# A Nanobody on an Asl1-like Glycosyl Hydrolase Domain: The Interface, Residue by Residue

The target is the Asl1-like glycosyl hydrolase catalytic domain-containing protein from the Pseudomonas syringae group, and the binder is a nanobody.

Target sequence: MARCLLHSVPGHEPGRDPRIDYLAFHWYDYGLSGMLDRLSKYGKPFWVTEFANWHALDDGMQIDSVEKQKQQMADMVATLEQRADVFRYAWFTGRMNPDPHFSSLLNNEGQLTELGQYYLSLPHSE

Starting nanobody sequence: QVQLVESGGGLVQSGDSLRLSCTASGRTSDIHYMGWYRQAPGKRRELVADISKHGIPAYADSVKGRFTISRDNTKDTVYLQMNSLKPEDTAVYYCNAFDTYYPRAYWGKGTQVTVSS

Predicted starting complex, target first:
């Protein structure tokens, strides 16, 4: 099931700030591109403050291996990098135990997981 | 409504190669993932490989290094190159397409792959 938490993040210079309003949210399922398209009607850039894929339905699309989560990470990053209206994004999470969807970047010893190494290898814009 | 048509199955010997293809038709604009599942007699249907519109694949561990998935978005077609085939690869192979905009899976009728020793 998708989790989406929307809120506006205003600019921080008091009294005379140009307002920098972002739609900030979390996303934990397939369908990121469709959700961003539907939210575009509000005319604000996006800050995807947490994302991964935790799809657990037994429909053949469940995320139950590191290979699937690597695919999801790369695909969602590609989706976000293609869009001019995405300000920032951050993968969730550093460490998680238990980690049934293989979304941890760090293991219990604080070392990079296979996913964590993969994340560092992806192309990013500055 | 999306229809999927597979081709390329058959009977081959161990060590041979096959190439499967699957073409989607109908309302295909929101199909994000295309791929292949397989089902051997007495087994559950399992993912073999899929690939996103961005060209990012995922493979089952049992086929990594031997199978390659690719996709031509201009033809709404997905391909599975199956090298170094083994008798345990024998199954009905089903094309799958997943619409992530309006989440729904579509399935082909399947094509038989038989690998004799």
């Amino acid at each position: 099931m998708a989790r989406c938490l929307l809120h506006s993040v205003p600019g921080h210079e008091p009294g005379r700030d140009p307002r920098i309003d972002y739609l900030a949210f979390h996303w934990y399922d397939y369908g990121l591109s469709g959700m961003l398209d539907r939210l575009s009607k509000y005319g604000k850039p996006f800050w995807v403050t947490e994302f991964a894929n935790w799809h657990a339905l037994d429909d053949g699309m469940q995320i139950d291996s590191v290979e699937k989560q690597k695919q999801q990470m790369a695909d969602m990053v590609a989706t976000l990098e293609q869009r001019a209206d995405v300000f920032r994004y951050a993968w969730f999470t550093g460490r998680m135990n238990p980690d049934p969807h293989f979304s941890s970047l760090l293991n219990n010893e604080g070392q990079l997981t296979e996913l964590g190494q993969y994340y560092l290898s992806l192309p990013h814009s500055e | 409504q999306v229809q999927l048509v597979e081709s390329g199955g058959g009977l081959v010997q161990s060590g041979d190669s096959l190439r499967l293809s699957c073409t989607a038709s109908g309302r295909t604009s929101d199909i994000h993932y295309m791929g292949w599942y397989r089902q051997a007699p007495g087994k559950r249907r399992e993912l073999v490989a899929d690939i996103s519109k961005h060209g990012i694949p995922a493979y089952a561990d049992s086929v990594k290094g031997r199978f390659t998935i690719s996709r031509d978005n201009t033809k709404d077609t997905v391909y599975l190159q199956m090298n170094s085939l083994k008798p345990e690869d024998t199954a009905v192979y089903y094309c799958n397409a997943f619409d992530t905009y309006y989440p729904r899976a579509y399935w082909g009728k399947g094509t038989q792959v038989t690998v004799s020793s």

Nothing here was measured in a laboratory: the structures are computed, and each change is called better or worse by how favorable a structure prediction model expects the interface to be. Residues are numbered sequentially along each chain, so antibody numbering schemes do not apply.

## Binder positions 103, 52, 33 and 101

The first mutant carries Pro103 to Arg, in the binder's CDR3 loop. In the presence of this swap, binding to the target appears diminished in the prediction, so the parent sequence stays as it was. Pro103 has no steady contact with the target, and the model does not settle on a reliable placement for Arg103. The swap trades a compact, rigid residue for a long, positively charged one, but the contacts do not explain why that costs anything here.

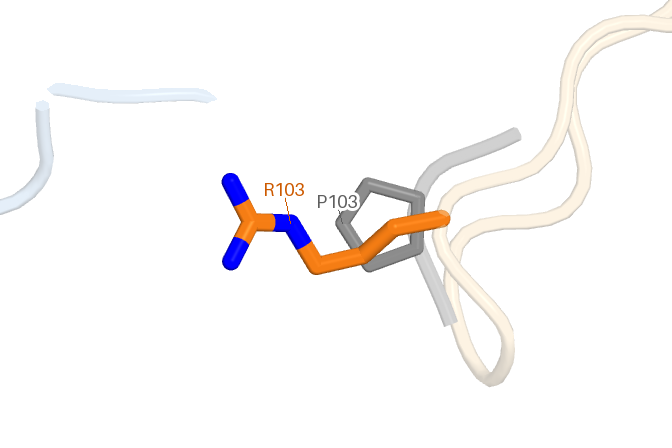
Pro103 to Arg, with the old side chain in gray and the new one in orange, laid onto the earlier design's pose; target residues would be blue, but none is close enough to be drawn. These views use one predicted model apiece and draw its polar contacts as dashes; only those that persist from model to model count as bonds in the text.

Next comes Ser52 to Ala, in CDR2. Per the model, this swap probably lowers affinity for the target, and the parent sequence is kept. In the parent, the small polar side chain of Ser52 hydrogen-bonds to the target's Asp75. Alanine is about the same size but has no hydroxyl, so it cannot make that bond. The mutant's own pose is too uncertain to read, but losing a polar partner for a charged aspartate is a plausible reason for the drop.

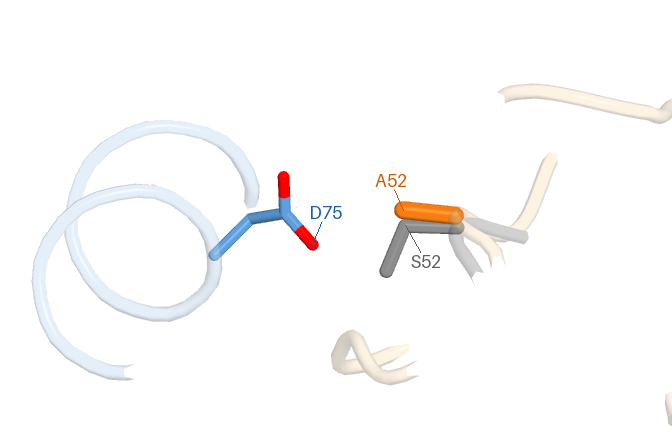
Ser52 to Ala, laid onto the earlier design's pose, with target residue Asp75.

In CDR1, the next mutant has Tyr33 to Gly. The binder bearing this swap underperforms the parent sequence in the prediction and is set aside. Tyr33 does two jobs in the parent: it packs against the target's Tyr30 and Gln71, and it hydrogen-bonds to Gln72 and Asp75. Glycine has no side chain with which to do either. No dependable pose emerges for the mutant, so the inference rests on what is removed: an aromatic ring and a hydroxyl together.

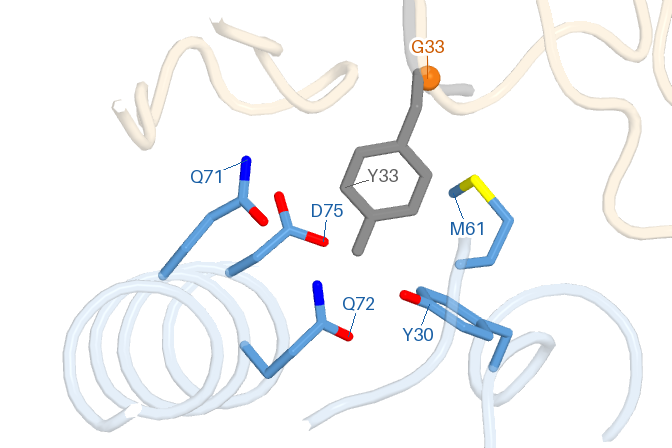
Tyr33 to Gly, laid onto the earlier design's pose, with target residues Tyr30, Met61, Gln71, Gln72 and Asp75.

Back in CDR3, the swap is Tyr101 to Ile. If it is introduced into the binder, binding to the target is predicted to weaken; the parent sequence carries on unchanged. Tyr101 packs on the target's Gly34 and Asp37, and the model gives no trustworthy view of what Ile101 does instead. Isoleucine is purely greasy, whereas tyrosine carries a polar hydroxyl, so a likely reason is that isoleucine suits the neighborhood of a charged aspartate less well.

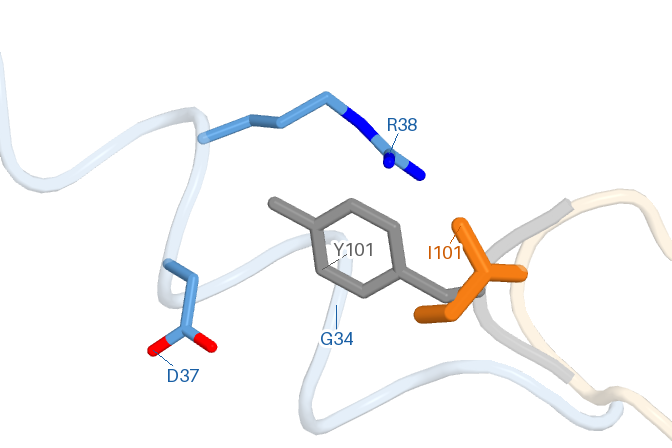
Tyr101 to Ile, with target residues Gly34, Asp37 and Arg38.

## The patch around target Gln71

The next mutant has Ile56 to Val, in CDR2. If this swap were made, binding of this binder to the target would probably be compromised, according to the model, and the parent sequence remains in place. Ile56 packs on the target's Gln71, Ala74 and Asp75, while its backbone hydrogen-bonds to Gln71. Valine is the same kind of side chain, one carbon smaller. The mutant's contacts cannot be read with confidence, but a slightly poorer fill of the space beside Ala74 would fit the result.

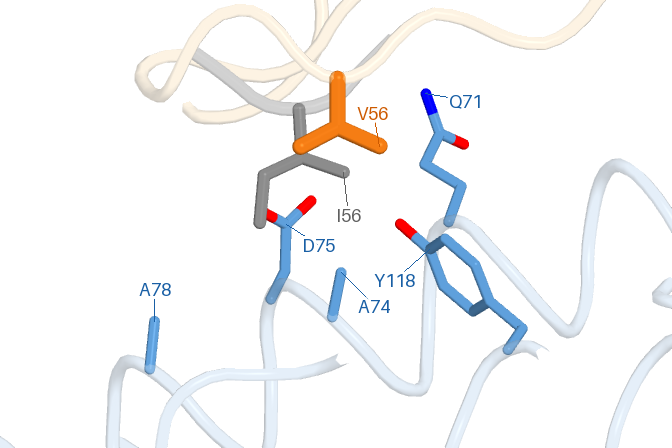
Ile56 to Val, with target residues Gln71, Ala74, Asp75, Ala78 and Tyr118.

Two neighbors in CDR2 change together in the next mutant: Pro57 to Ser and Ala58 to Lys. Scored as a pair, the predicted verdict is a loss, and neither swap is carried forward. Pro57 only grazes the target's Glu67 and Gln71, while Ala58 packs on Glu67, Lys68 and Gln71. A lysine at 58 brings a positive charge close to the target's own Lys68, which may be unwelcome, although Glu67 nearby could offset it. The pose is unsettled, and the pair cannot be split into separate effects.

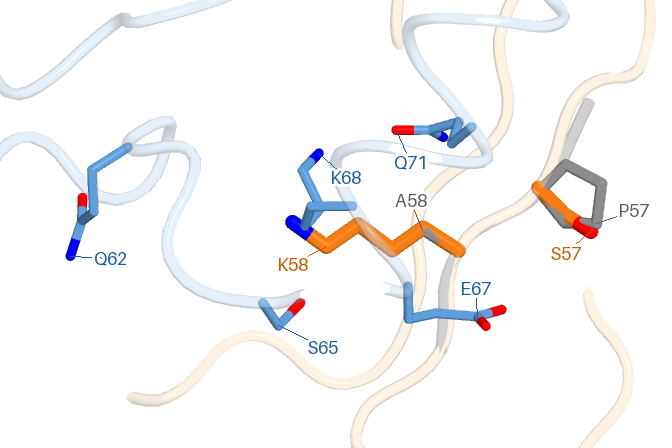
Ala58 to Lys and Pro57 to Ser, laid onto the earlier design's pose, with target residues Gln62, Ser65, Glu67, Lys68 and Gln71.

Tyr33 returns with a gentler swap, Tyr33 to Phe. In its presence, binding to the target again appears diminished by the model's reckoning, and the tyrosine stays. Phenylalanine keeps the aromatic ring and lacks only the hydroxyl. That makes this a cleaner test than glycine: the ring could in principle still pack, but the hydrogen bonds to the target's Gln72 and Asp75 cannot form. The mutant has no reliable pose to confirm it, yet the hydroxyl seems to matter in its own right.

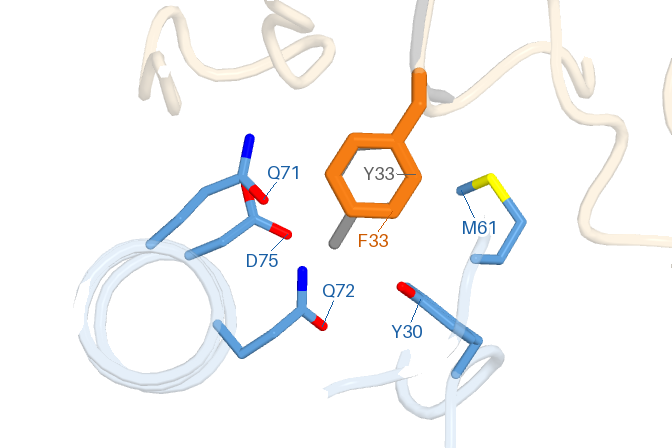
Tyr33 to Phe, laid onto the earlier design's pose, with target residues Tyr30, Met61, Gln71, Gln72 and Asp75.

The next mutant joins CDR2 and CDR3: Ala58 to Leu together with Pro103 to Arg. Per the model, this pair probably boosts affinity for the target, and it becomes the new parent sequence. Leu58 packs on the same three target residues as alanine did, Glu67, Lys68 and Gln71, but with a larger greasy side chain. Arg103 now forms a salt bridge with the target's Asp29, a natural match of opposite charges. Elsewhere, His54 gains a hydrogen bond to Thr79 and Tyr101 packs on Arg38, while Tyr33 loses its bond to Asp75 and Tyr37 loses its contacts with Gly60. Arg103 alone was predicted to hurt this same parent, so the gain depends on Leu58 being present, but Leu58 was never tried alone and cannot be given the credit.

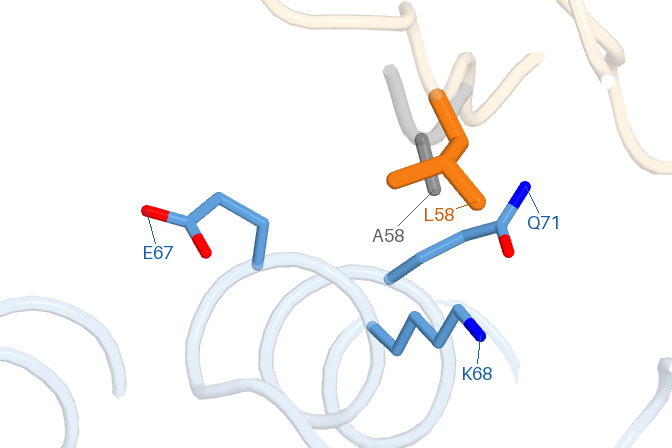
Ala58 to Leu, with target residues Glu67, Lys68 and Gln71.

On this new parent, Ile56 to Val is tried once more. The binder bearing it underperforms the parent sequence in the prediction, so isoleucine stays. This time the pose is readable, and the listed contacts are identical: Val56 still packs on the target's Gln71, Ala74 and Asp75, and its backbone still bonds to Gln71. The contact list therefore does not explain the loss. The missing carbon, and the bit of greasy surface that goes with it, is the simplest guess.

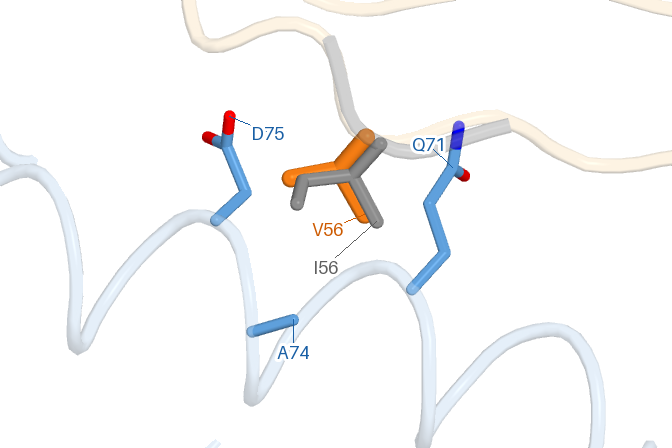
Ile56 to Val in the newer parent, with target residues Gln71, Ala74 and Asp75.

## Between target Tyr30 and Gln71

The next swap is Phe98 to Tyr, in CDR3. If it is introduced into the binder, binding to the target is predicted to improve, and Tyr98 joins the parent sequence. Before and after, the residue packs on the target's Met61, a greasy, flexible partner that suits an aromatic ring. The swap only adds a hydroxyl, and no new hydrogen bond appears. The contacts leave the gain unexplained; perhaps a ring with a polar edge is better tolerated at a surface that is partly wet.

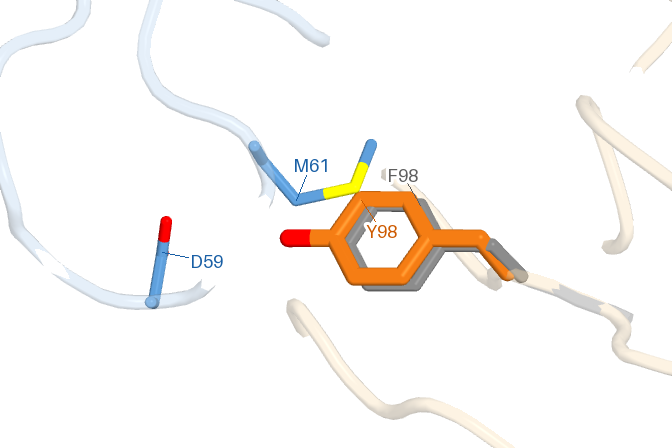
Phe98 to Tyr, with target residues Asp59 and Met61.

In CDR2, the next mutant has Asp50 to Pro. If this swap were made, binding of this binder to the target would probably be compromised, the model suggests, and Asp50 is retained. The aspartate's side chain hydrogen-bonds to the target's Gln71; with proline, a bond to Gln71 survives, but through the binder's backbone. Tyr33 even regains its bond to Asp75, and Tyr98 packs on Tyr30. These gains do not rescue the mutant. Proline removes a negatively charged, polar side chain and stiffens the chain, and either could be the cost.

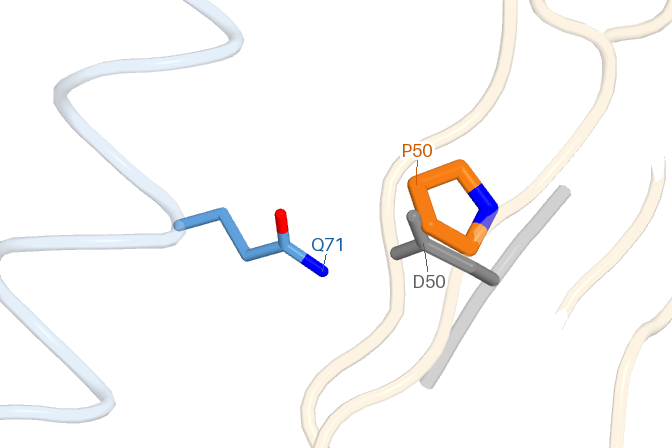
Asp50 to Pro, with target residue Gln71.

Tyr33 is tested again, now as Tyr33 to Ala. The predicted verdict is a large loss, and the parent sequence is untouched. In the current parent, Tyr33 packs on the target's Tyr30 and Gln71 and hydrogen-bonds to Gln72. Alanine keeps only a stub of the side chain, too short to replace the ring and with no polar group. The model cannot place this mutant with confidence, but the result agrees with the earlier glycine and phenylalanine swaps.

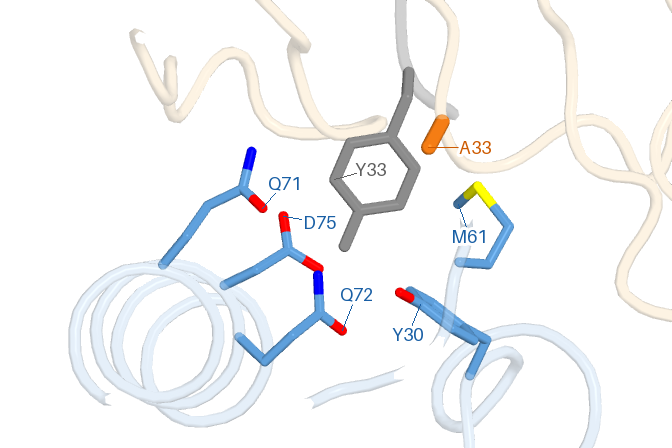
Tyr33 to Ala, with target residues Tyr30, Met61, Gln71, Gln72 and Asp75.

The next mutant changes two loops at once: Tyr33 to Phe in CDR1 and Arg103 to Phe in CDR3. In the presence of both, binding to the target appears strongly diminished in the prediction, and neither is kept. The first swap takes away the hydroxyl that bonds to the target's Gln72; the second replaces the positive charge that pairs with Asp29 by a neutral ring. Both losses are plausible causes. Phe33 alone was unfavorable in the starting sequence, but this mutant does not show how the damage divides, and its pose is not reliable.

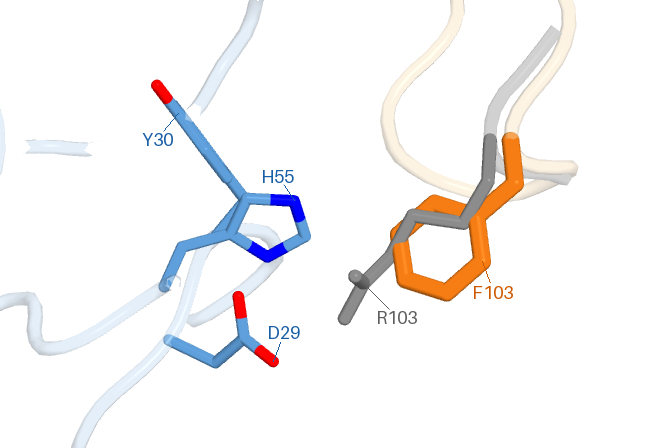
Arg103 to Phe, laid onto the earlier design's pose, with target residues Asp29, Tyr30 and His55.

## Target Asp75 and the CDR3 side

In CDR2, the swap is now His54 to Asn. Per the model, it probably boosts affinity for the target, and Asn54 enters the parent sequence. His54 packs on the target's Asp75, Ala78 and Thr79 and hydrogen-bonds to Thr79. Asn54 gives up some of that packing, keeping Ala78, but its side chain hydrogen-bonds to Asp75 (side chain and backbone), Thr79 and Gln82. A small, polar amide seems well matched to this polar stretch of helix. In CDR3, Tyr98 also packs on Tyr30, and Arg103 packs on Asp29.

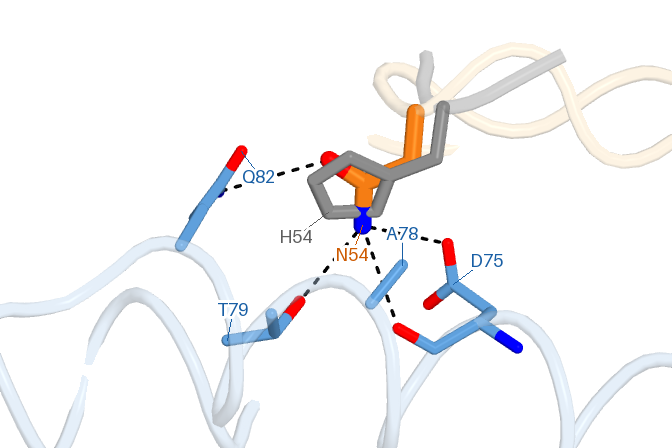
His54 to Asn, with target residues Asp75, Ala78, Thr79 and Gln82.

Ser52 comes up again, this time as Ser52 to Tyr. The binder bearing this swap falls far below the parent sequence in the prediction, and serine stays. Ser52 hydrogen-bonds to and packs on the target's Asp75. Tyrosine also has a hydroxyl, but on a much bulkier side chain, so crowding is the likely problem, though the mutant's pose is too doubtful to show it. Alanine was the right size without the hydroxyl; tyrosine has the hydroxyl without the size.

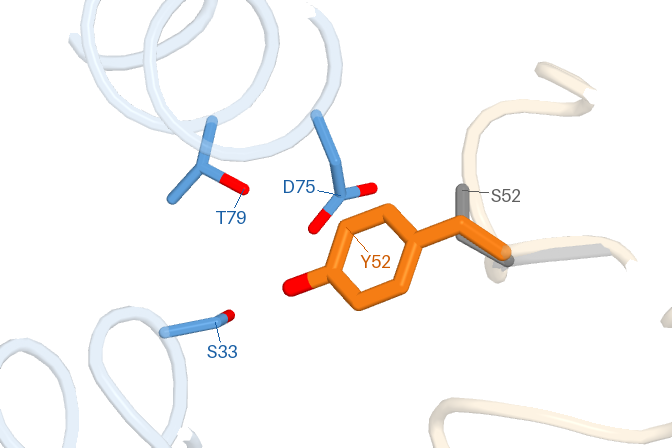
Ser52 to Tyr, laid onto the earlier design's pose, with target residues Ser33, Asp75 and Thr79.

In CDR3, the next mutant has Tyr101 to Gln. If it is introduced into the binder, binding to the target is expected to stay about the same, and the parent sequence keeps its tyrosine. Tyr101 packs on the target's Arg38, while Gln101 makes only glancing contact with it. That packing therefore seems to contribute little. Glutamine is polar and at ease near charged residues, which may be why it is tolerated while isoleucine, tried in the starting sequence, was not.

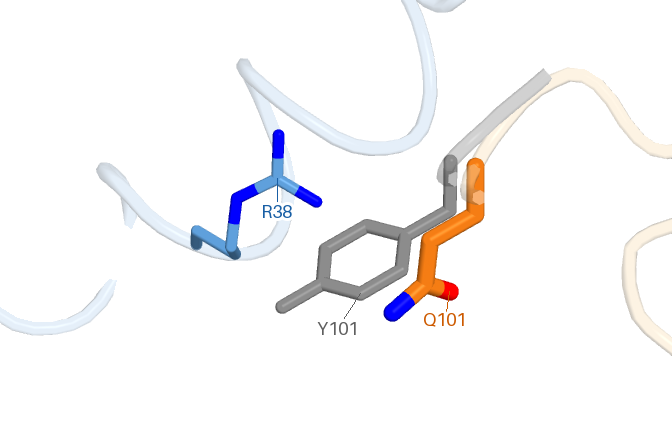
Tyr101 to Gln, with target residue Arg38.

The next swap is Tyr98 to Lys, also in CDR3. If it were made, binding of this binder to the target would probably be left untouched, in the model's view, and the parent sequence again stands. Tyr98 packs on the target's Tyr30 and Met61; Lys98 holds on to Met61 only. Arg103 loses its packing on Asp29 and its bond to Tyr30's backbone, while Tyr101 gains packing on Gly34. Lysine's long carbon chain can still cover a methionine, which may help offset the lost ring.

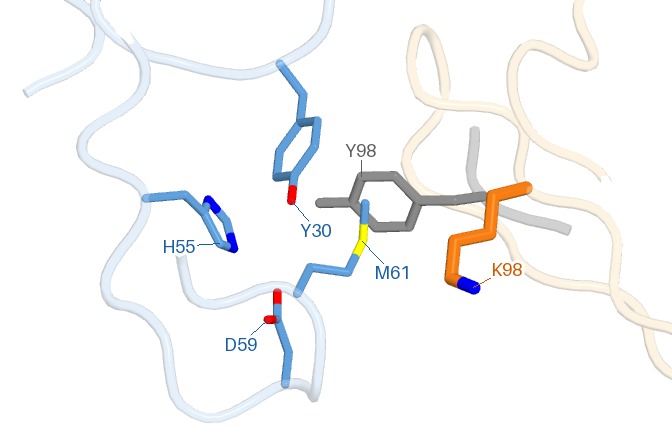
Tyr98 to Lys, with target residues Tyr30, His55, Asp59 and Met61.

That closes the series. The overall best is the parent sequence as it now stands, carrying Ala58 to Leu, Pro103 to Arg, Phe98 to Tyr and His54 to Asn. It is predicted to be far better than the starting nanobody, and the model is confident in its interface.

Final nanobody sequence: QVQLVESGGGLVQSGDSLRLSCTASGRTSDIHYMGWYRQAPGKRRELVADISKNGIPLYADSVKGRFTISRDNTKDTVYLQMNSLKPEDTAVYYCNAYDTYYRRAYWGKGTQVTVSS

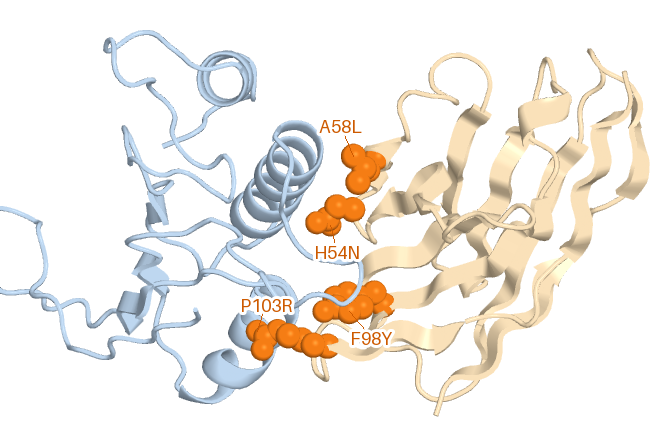
The whole final complex, with the target in pale blue, the binder in pale orange, and the side chains that differ from the start as orange spheres.

## What this target wants from a binder

The predictions favor a binder whose CDR1 and CDR2 line up along the target's helical stretch from Glu67 to Gln82, with CDR3 reaching the loops around Asp29, Tyr30 and Met61.

Binder position 33 wants a tyrosine, with both ring and hydroxyl: glycine, alanine and phenylalanine were all unfavorable. Position 52 wants something small that can hydrogen-bond to Asp75; serine fits, while alanine and tyrosine each fail in a different way. Position 54 prefers asparagine to histidine, in keeping with its polar surroundings. Position 56 wants the full bulk of isoleucine, since valine lost out in two different parents. Position 50 favors aspartate over proline.

Position 58 appears to welcome a larger greasy residue such as leucine, and lysine looks risky, but both were tested only alongside another swap. Arginine at 103 can pair with Asp29, yet it was predicted to help only together with Leu58 and to hurt without it. Position 98 does best with tyrosine or lysine, both able to cover Met61. Position 101 is forgiving of a polar replacement, less so of a greasy one.

The broad advice is to give Asp75 compact polar partners, keep the tyrosine at 33 whole, fill the space by Ala74, and avoid bulk at 52. Charge-pairing swaps at the edge are best tested in combination as well as alone.